The target is a STAS/SEC14 domain-containing protein from Pseudomonadota. Its site combines helices, strands and loops, with both nonpolar and polar side chains. The binder is a 91-residue minibinder. Every structure here is a prediction, and every outcome is computed from those structures rather than measured.

Target sequence: MGAIFRITADPSTNMVRQYLAGFFEAVDVERFVAARNAAHERLTCGPNEHVTLVDVRDMKIQPQEIVQAFGAVLAGPRYRSRKLAFVFSQSLARMQLMRASQGRDARMFTDIKEAEAWLLAEDDAEGSIAA

Starting design: MKIRKGKDRDKLREVFYNSLKNVEFPEGENLPVLVEDFVDFAVYNPDSLIKLLGLTVVDENSYEIDPVLSEEQVKRLLPFLDANAAMIRSR

Folding the sequences together gives this model.
Amino acid sequence: MGAIFRITADPSTNMVRQYLAGFFEAVDVERFVAARNAAHERLTCGPNEHVTLVDVRDMKIQPQEIVQAFGAVLAGPRYRSRKLAFVFSQSLARMQLMRASQGRDARMFTDIKEAEAWLLAEDDAEGSIAA
Amino acid sequence: MKIRKGKDRDKLREVFYNSLKNVEFPEGENLPVLVEDFVDFAVYNPDSLIKLLGLTVVDENSYEIDPVLSEEQVKRLLPFLDANAAMIRSR
């Protein structure tokens, strides 16, 4: 079961959609990073102005060296989302991590439609009053 | 017990089930799903499992694992799950 990923960007909603599945090797992480960077070039907003949906429902538990490789290449502030939603399969351990990881700019979901609705909802911040 | 790399899913399932069934999880826990996640990990990444848990290698294609993991080995599995979750947050 090899790595599968798809990344799309929609400038009309400023949404980046990421799908990850299977088991990654170091080369797959490099290819994912390149695809993410390319997708962001399709956006017309700044690095912190987009929203990101990350669908990991089919992603397997990765070896520690792959986890570290992802962390090293994804840590930069340039690609941080204004809102970040993860969609994952049911797991008690992952649900415990979801509760521990919730924050103002990131949330965990088990339902992709709920994640999309949250990402597209207007913020309470000043940016939402321009209408 | 002896595990053949890439094989012996039923043996691995029994090990992970028996090792994790007493870990305290919220009510409504989905232990079977978590066990299958670890079985899949072990089957596709046997060398990583060996390194993570300090398992004894028997030969190029096999290793030994206790029928029930030690408390120390279980503690290594749980932070490993946390690291995987942190990876996907992209901060």

At the start, binder helices 2 and 4 meet the target loop running from Lys60 to Pro63, and helix 4 also reaches target strand residues Val56 and Phe86. Each variant is built on the best design so far and compared with it.

What happens on changing binder phenylalanine 38 to asparagine in helix 2 and asparagine 84 to leucine in helix 4?

Result: The variant is predicted to bind far worse. Originally, Phe38 rests against target Ile61, and Asn84 hydrogen bonds to the backbone of target Gln62. The variant cannot be placed reliably on the target. Leucine's side chain cannot form that bond, and asparagine is a poor partner for isoleucine, so either substitution could be responsible.

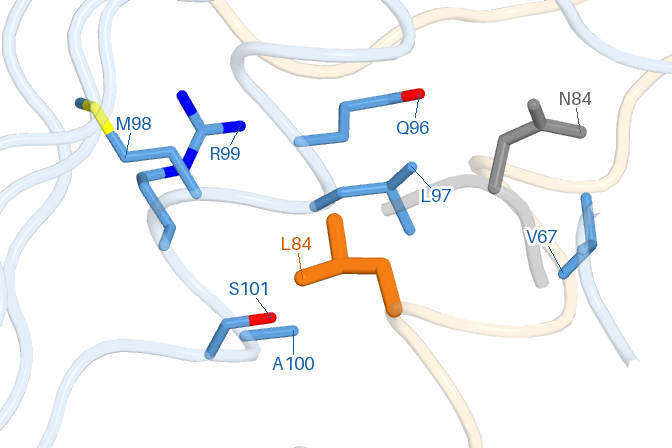
Asparagine 84 to leucine, overlaid on the earlier pose, with the old side chain gray, the new one orange and target residues, including Val67, Gln96 and Leu97, blue. Only one of the repeated predictions is pictured each time, with dashes for its possible hydrogen bonds; the discussion ignores those that don't recur across predictions.

How does the binder fare with glutamate 29 to valine in a loop, plus valine 33 to lysine and tyrosine 44 to lysine in helix 2?

Result: Predicted affinity is higher, and all three substitutions are carried forward. Val29 and Lys33 only graze the target around Ser91, while Lys44 keeps the tyrosine's contact with target Phe23 but not Met1. The binder shifts, and its Asp82 gains a salt bridge to target Arg99 and a backbone hydrogen bond to target Gln96. The benefit may therefore be indirect.

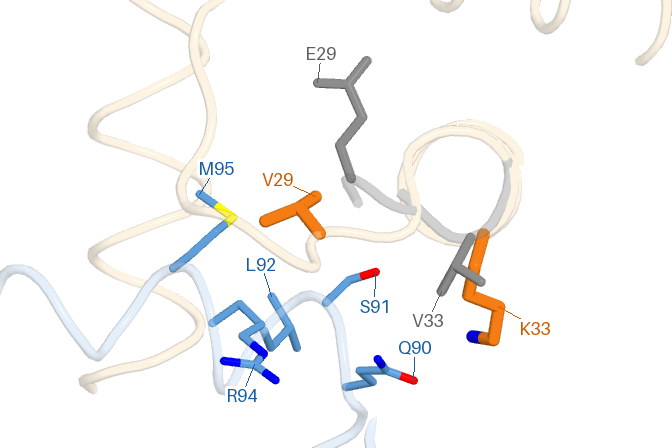
Glutamate 29 to valine and valine 33 to lysine, with target Ser91, Leu92, Arg94 and Met95.

What follows from glutamate 27 to tryptophan and asparagine 45 to tryptophan, both in loops, with aspartate 37 to phenylalanine in helix 2?

Result: This variant is far inferior by the score. Glu27 had brushed target Arg94, while Asp37 and Asn45 lay against target Ile61 and Pro63, respectively. Three bulky aromatics may crowd the interface, but no dependable pose emerges to show it.

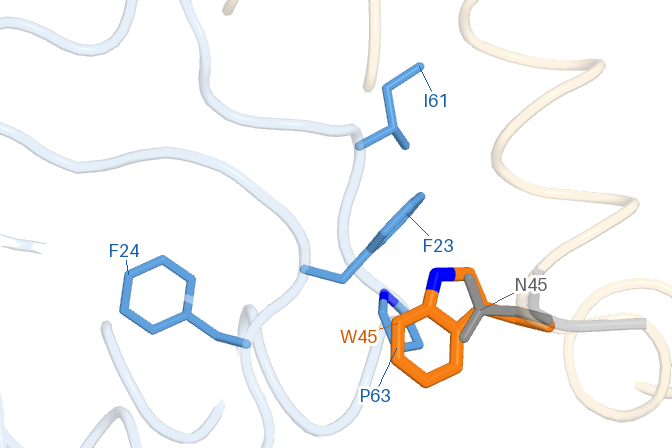
Asparagine 45 to tryptophan, superimposed on the earlier pose, near target Phe23, Ile61 and Pro63.

In helix 4, what is the effect of leucine 81 to lysine, aspartate 82 to tryptophan and alanine 86 to threonine?

Result: Predicted affinity is much lower, and the binder's placement becomes uncertain. Leu81 and Ala86 had only marginal contacts, whereas Asp82 bonded to target Gln96 and Arg99. Losing its carboxylate is a plausible cause, although that substitution is not isolated.

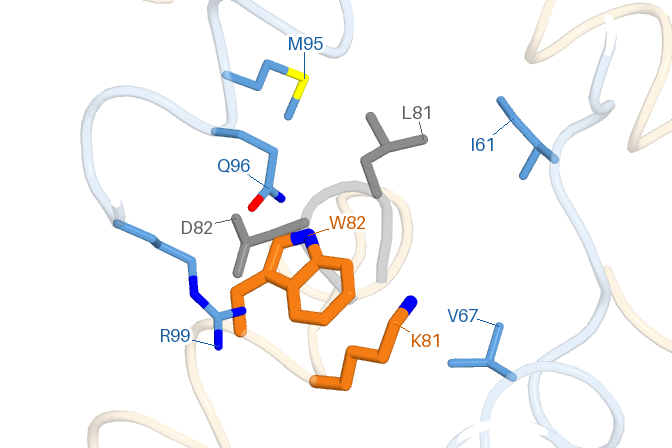
Aspartate 82 to tryptophan and leucine 81 to lysine, overlaid on the earlier pose, with target Ile61, Gln96 and Arg99.

What comes of changing phenylalanine 41 to methionine in helix 2 and arginine 89 to alanine in helix 4?

Result: The variant is predicted to bind better and becomes the best design so far. Met41 retains target Ile61 but gives up the ring's contacts with Gln62 and Pro63. Arg89 had touched target Phe86 and hydrogen bonded to Gln96; Ala89 instead sits against target Ala100. The binder repositions, bringing its Ala85 and Ile88 onto target Leu97. Smaller side chains may let helix 4 settle against this nonpolar surface.

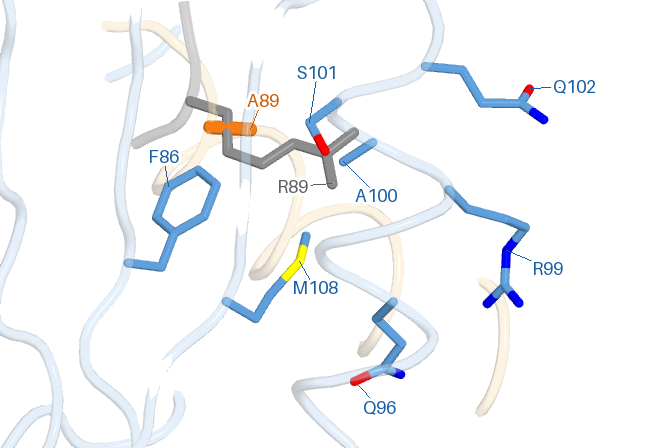
Arginine 89 to alanine, with target Phe86, Gln96 and Ala100.

How do alanine 85 to isoleucine and isoleucine 88 to methionine, both in helix 4, affect the design?

Result: Predicted affinity is about the same, and neither is kept. In a shifted pose, position 85 trades target Leu97 for Leu92 and Met95, while position 88 trades target Phe86 and Leu97 for Met59, Phe88 and Leu92. One set of nonpolar contacts seems to replace a comparable one.

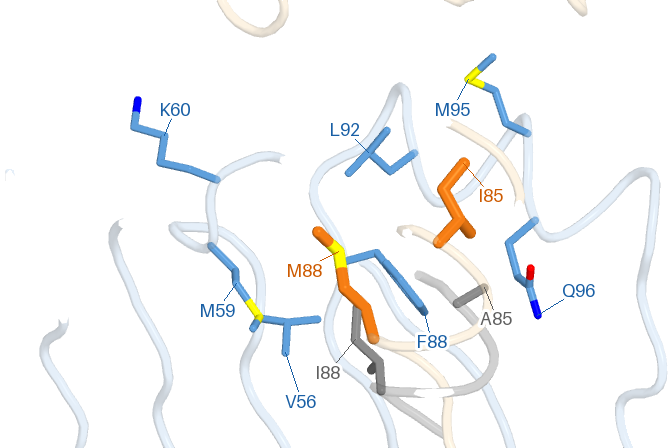
Isoleucine 88 to methionine and alanine 85 to isoleucine, with target Val56, Met59, Phe88 and Leu92.

What about alanine 83 to asparagine and alanine 86 to isoleucine in the same helix?

Result: By the score, the pair is far inferior. The alanines only skimmed target Val67 and Ala100, and the variant has no trustworthy pose. Those faint contacts do not explain the loss, though there may be little room for larger side chains.

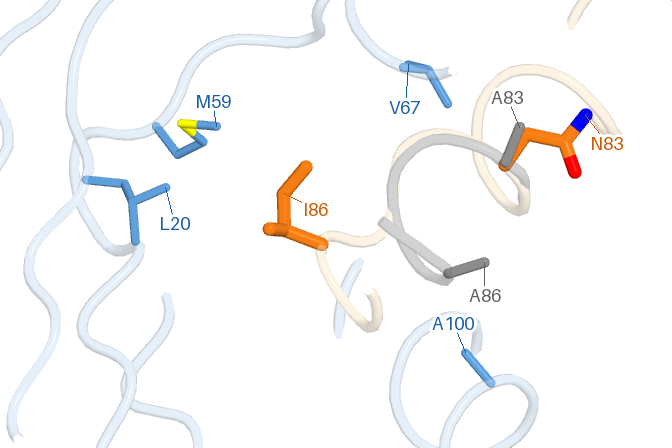
Alanine 86 to isoleucine and alanine 83 to asparagine, set on the earlier pose, with target Val67 and Ala100.

What happens with asparagine 45 to valine in a loop and phenylalanine 80 to serine in helix 4?

Result: The binder is predicted to bind much worse, with no reliable placement. Asn45 had touched target Pro63, and Phe80 had spanned target Ile61, Pro63 and Gln64. Serine cannot cover that much surface, though the valine may also contribute.

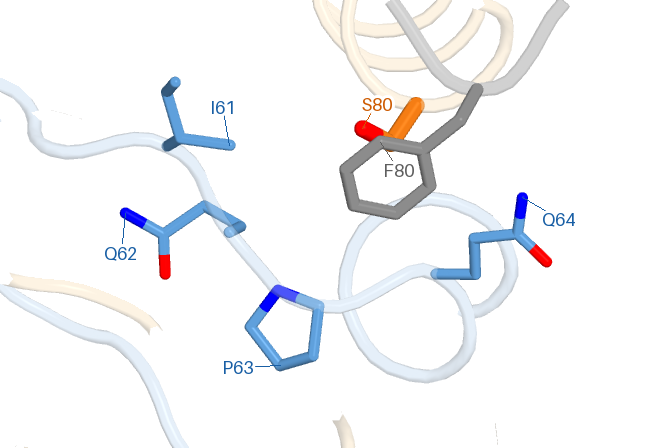
Phenylalanine 80 to serine, beside target Ile61, Gln62, Pro63 and Gln64.

How does asparagine 45 to tryptophan fare alongside alanine 85 to lysine?

Result: Predicted affinity is far lower. Trp45 adds target Phe23 and Glu25 to the existing Pro63 contact, and Lys85 leaves target Gln96 and Leu97 for Phe88, Leu92 and Met108. Binder Ile88 also loses target Leu97. Despite a hydrogen bond to the target backbone, lysine's charge may be costly among such nonpolar neighbors.

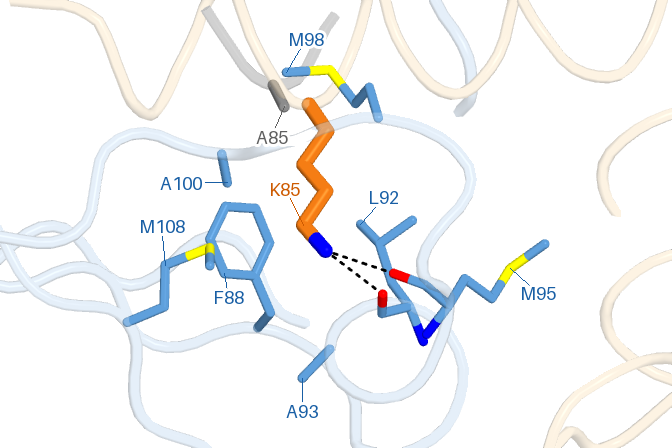
Alanine 85 to lysine, with target Phe88, Leu92 and Met108.

What is the effect of phenylalanine 38 to leucine in helix 2 and arginine 91 to phenylalanine at the binder's C-terminus?

Result: The variant is superior by the score, and both substitutions are kept. Leu38 preserves the contact with target Ile61. Arg91 had hydrogen bonded to target Gln18 and lain against Val54 and Leu84. Phe91 bonds to target Gln18 through its backbone and nestles among target Leu20, Phe32, Val54, Met59, Phe70 and Leu74. Filling this hydrophobic pocket is a likely benefit, although the two substitutions are not separated.

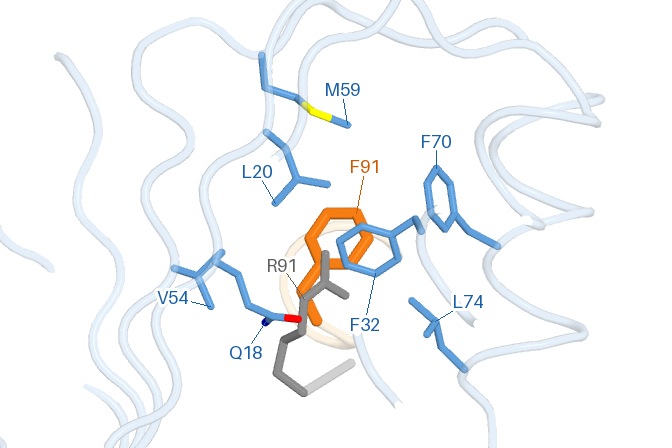
Arginine 91 to phenylalanine, with target Gln18, Leu20, Phe32, Val54, Met59, Phe70 and Leu74.

What follows from aspartate 40 to serine in helix 2, with alanine 85 to lysine and alanine 86 to glycine in helix 4?

Result: This combination is predicted to bind far worse. Ser40 touches target Phe23 but forfeits the salt bridge to target Lys60. Lys85 only grazes target Gln96, where alanine sat closely, and Gly86 stays marginal near target Ala100. The lost charge pair, the long lysine and glycine's tendency to loosen helices could each matter.

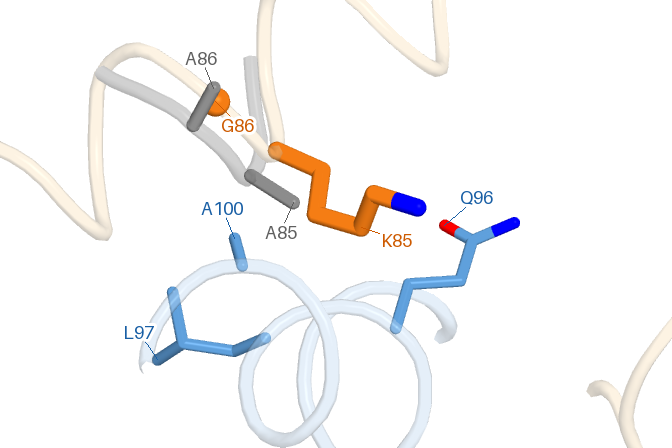
Alanine 85 to lysine and alanine 86 to glycine, with target Gln96, Leu97 and Ala100.

How does the design respond to methionine 87 to tyrosine in helix 4 and phenylalanine 91 to isoleucine?

Result: Its predicted affinity is lower. Tyr87 holds target Met59, Val67 and Phe70 but loses Gln62. Ile91 remains in the pocket without reaching target Met59. Isoleucine may fill the space less completely, or rigid tyrosine may fit less well than flexible methionine.

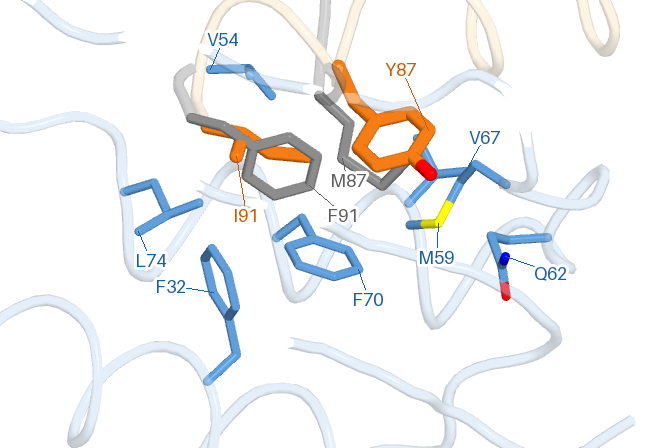
Phenylalanine 91 to isoleucine and methionine 87 to tyrosine, with target Met59, Gln62, Val67 and Phe70.

What do aspartate 82 to asparagine, asparagine 84 to valine and methionine 87 to leucine do in helix 4?

Result: They leave the design far inferior by the score, without a credible pose. Asp82 had hydrogen bonded to target Gln96 and Asn84 to the backbone of target Gln62, while Met87 lay against target Met59, Val67 and Phe70. Valine, like leucine earlier, cannot supply the bond at position 84, which is suggestive but not conclusive.

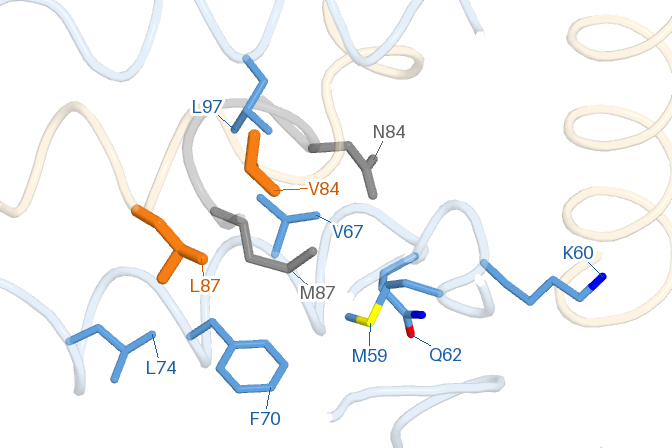
Methionine 87 to leucine and asparagine 84 to valine, overlaid on the earlier pose, with target Met59, Gln62 and Phe70.

What comes of glutamate 27 to tyrosine, lysine 44 to histidine and phenylalanine 91 to serine?

Result: The variant is predicted to bind worse. Tyr27 engages target Ala93, Met95 and Gln96, where glutamate made little contact, and His44 stays on target Phe23. The binder's new Ser91, however, scarcely reaches target Gln18 and Val54. Vacating the pocket probably outweighs the added loop contacts.

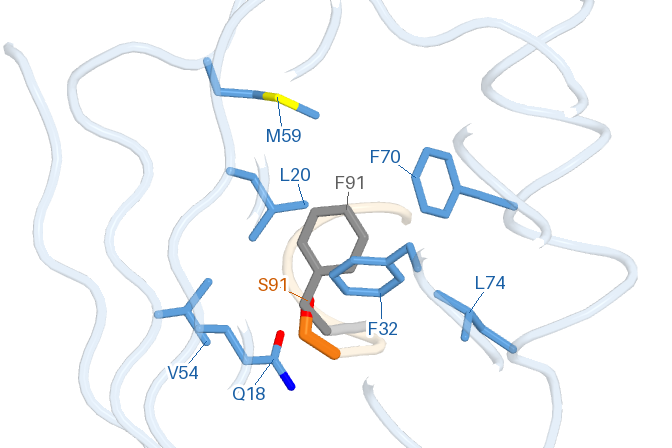
Phenylalanine 91 to serine, with target Gln18, Phe32, Val54 and Phe70.

What happens with leucine 52 to lysine in helix 3 and alanine 85 to glycine in helix 4?

Result: Predicted affinity drops. Lys52 hydrogen bonds to target Gln64, which leucine only brushed, but Gly85 nearly loses target Gln96. Binder Phe80 also loses target Gln62 and Gln64. The new bond apparently fails to offset the looser packing.

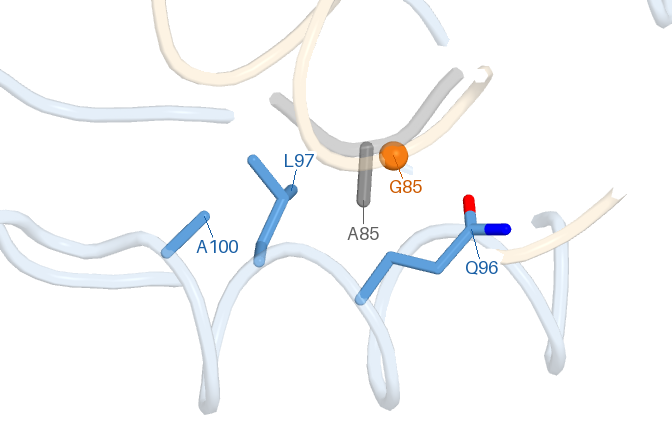
Alanine 85 to glycine, with target Gln96, Leu97 and Ala100.

How do asparagine 45 to phenylalanine and phenylalanine 91 to glutamine fare together?

Result: The pair is inferior by the score. Phe45 keeps target Pro63 and adds Phe23. Gln91 hydrogen bonds to target Gln18 and touches Val54 but abandons the rest of the pocket, whose nonpolar lining probably suits an amide poorly.

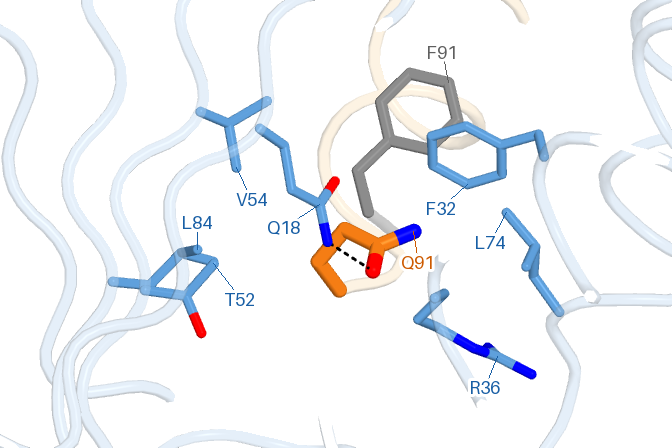
Phenylalanine 91 to glutamine, with target Gln18, Phe32, Val54 and Leu74.

The best design overall carries glutamate 29 to valine, valine 33 to lysine, phenylalanine 38 to leucine, phenylalanine 41 to methionine, tyrosine 44 to lysine, arginine 89 to alanine and arginine 91 to phenylalanine. It is predicted to bind far better than the start, and its interface is modelled with confidence.

Final design: MKIRKGKDRDKLREVFYNSLKNVEFPEGVNLPKLVEDLVDMAVKNPDSLIKLLGLTVVDENSYEIDPVLSEEQVKRLLPFLDANAAMIASF

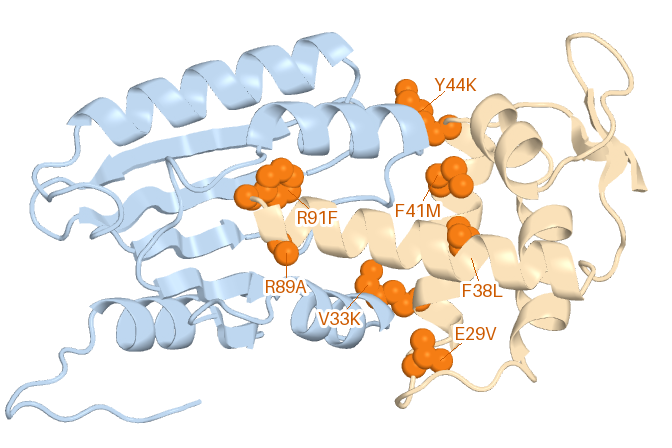
The whole final complex, with the target pale blue, the binder pale orange and side chains that differ from the start as orange spheres.

The predictions favor a binder that grips this target mainly through helix 4 and the C-terminus, although every variant combines substitutions, so individual preferences are inferences. Position 91 appears to want a large hydrophobic side chain for the pocket around target Phe32 and Phe70, with phenylalanine the best of those tried. Binder Met87 and Ile88 cover neighboring nonpolar surface, and small alanines suit positions 83, 85, 86 and 89. Along the target's Lys60 to Pro63 loop, the favored binder offers aromatic Phe80, nonpolar Leu38 and Met41, acidic Asp40 and hydrogen-bonding Asn84, while its Asp82 bonds to target Gln96.

The predictions argue against polar residues at binder position 91, lysine or glycine at 85, nonpolar replacements at 45 or 84, and giving up Phe80 or Asp82. They also give no encouragement to adding aromatics at loop positions 27 and 45, even where these make extra contacts.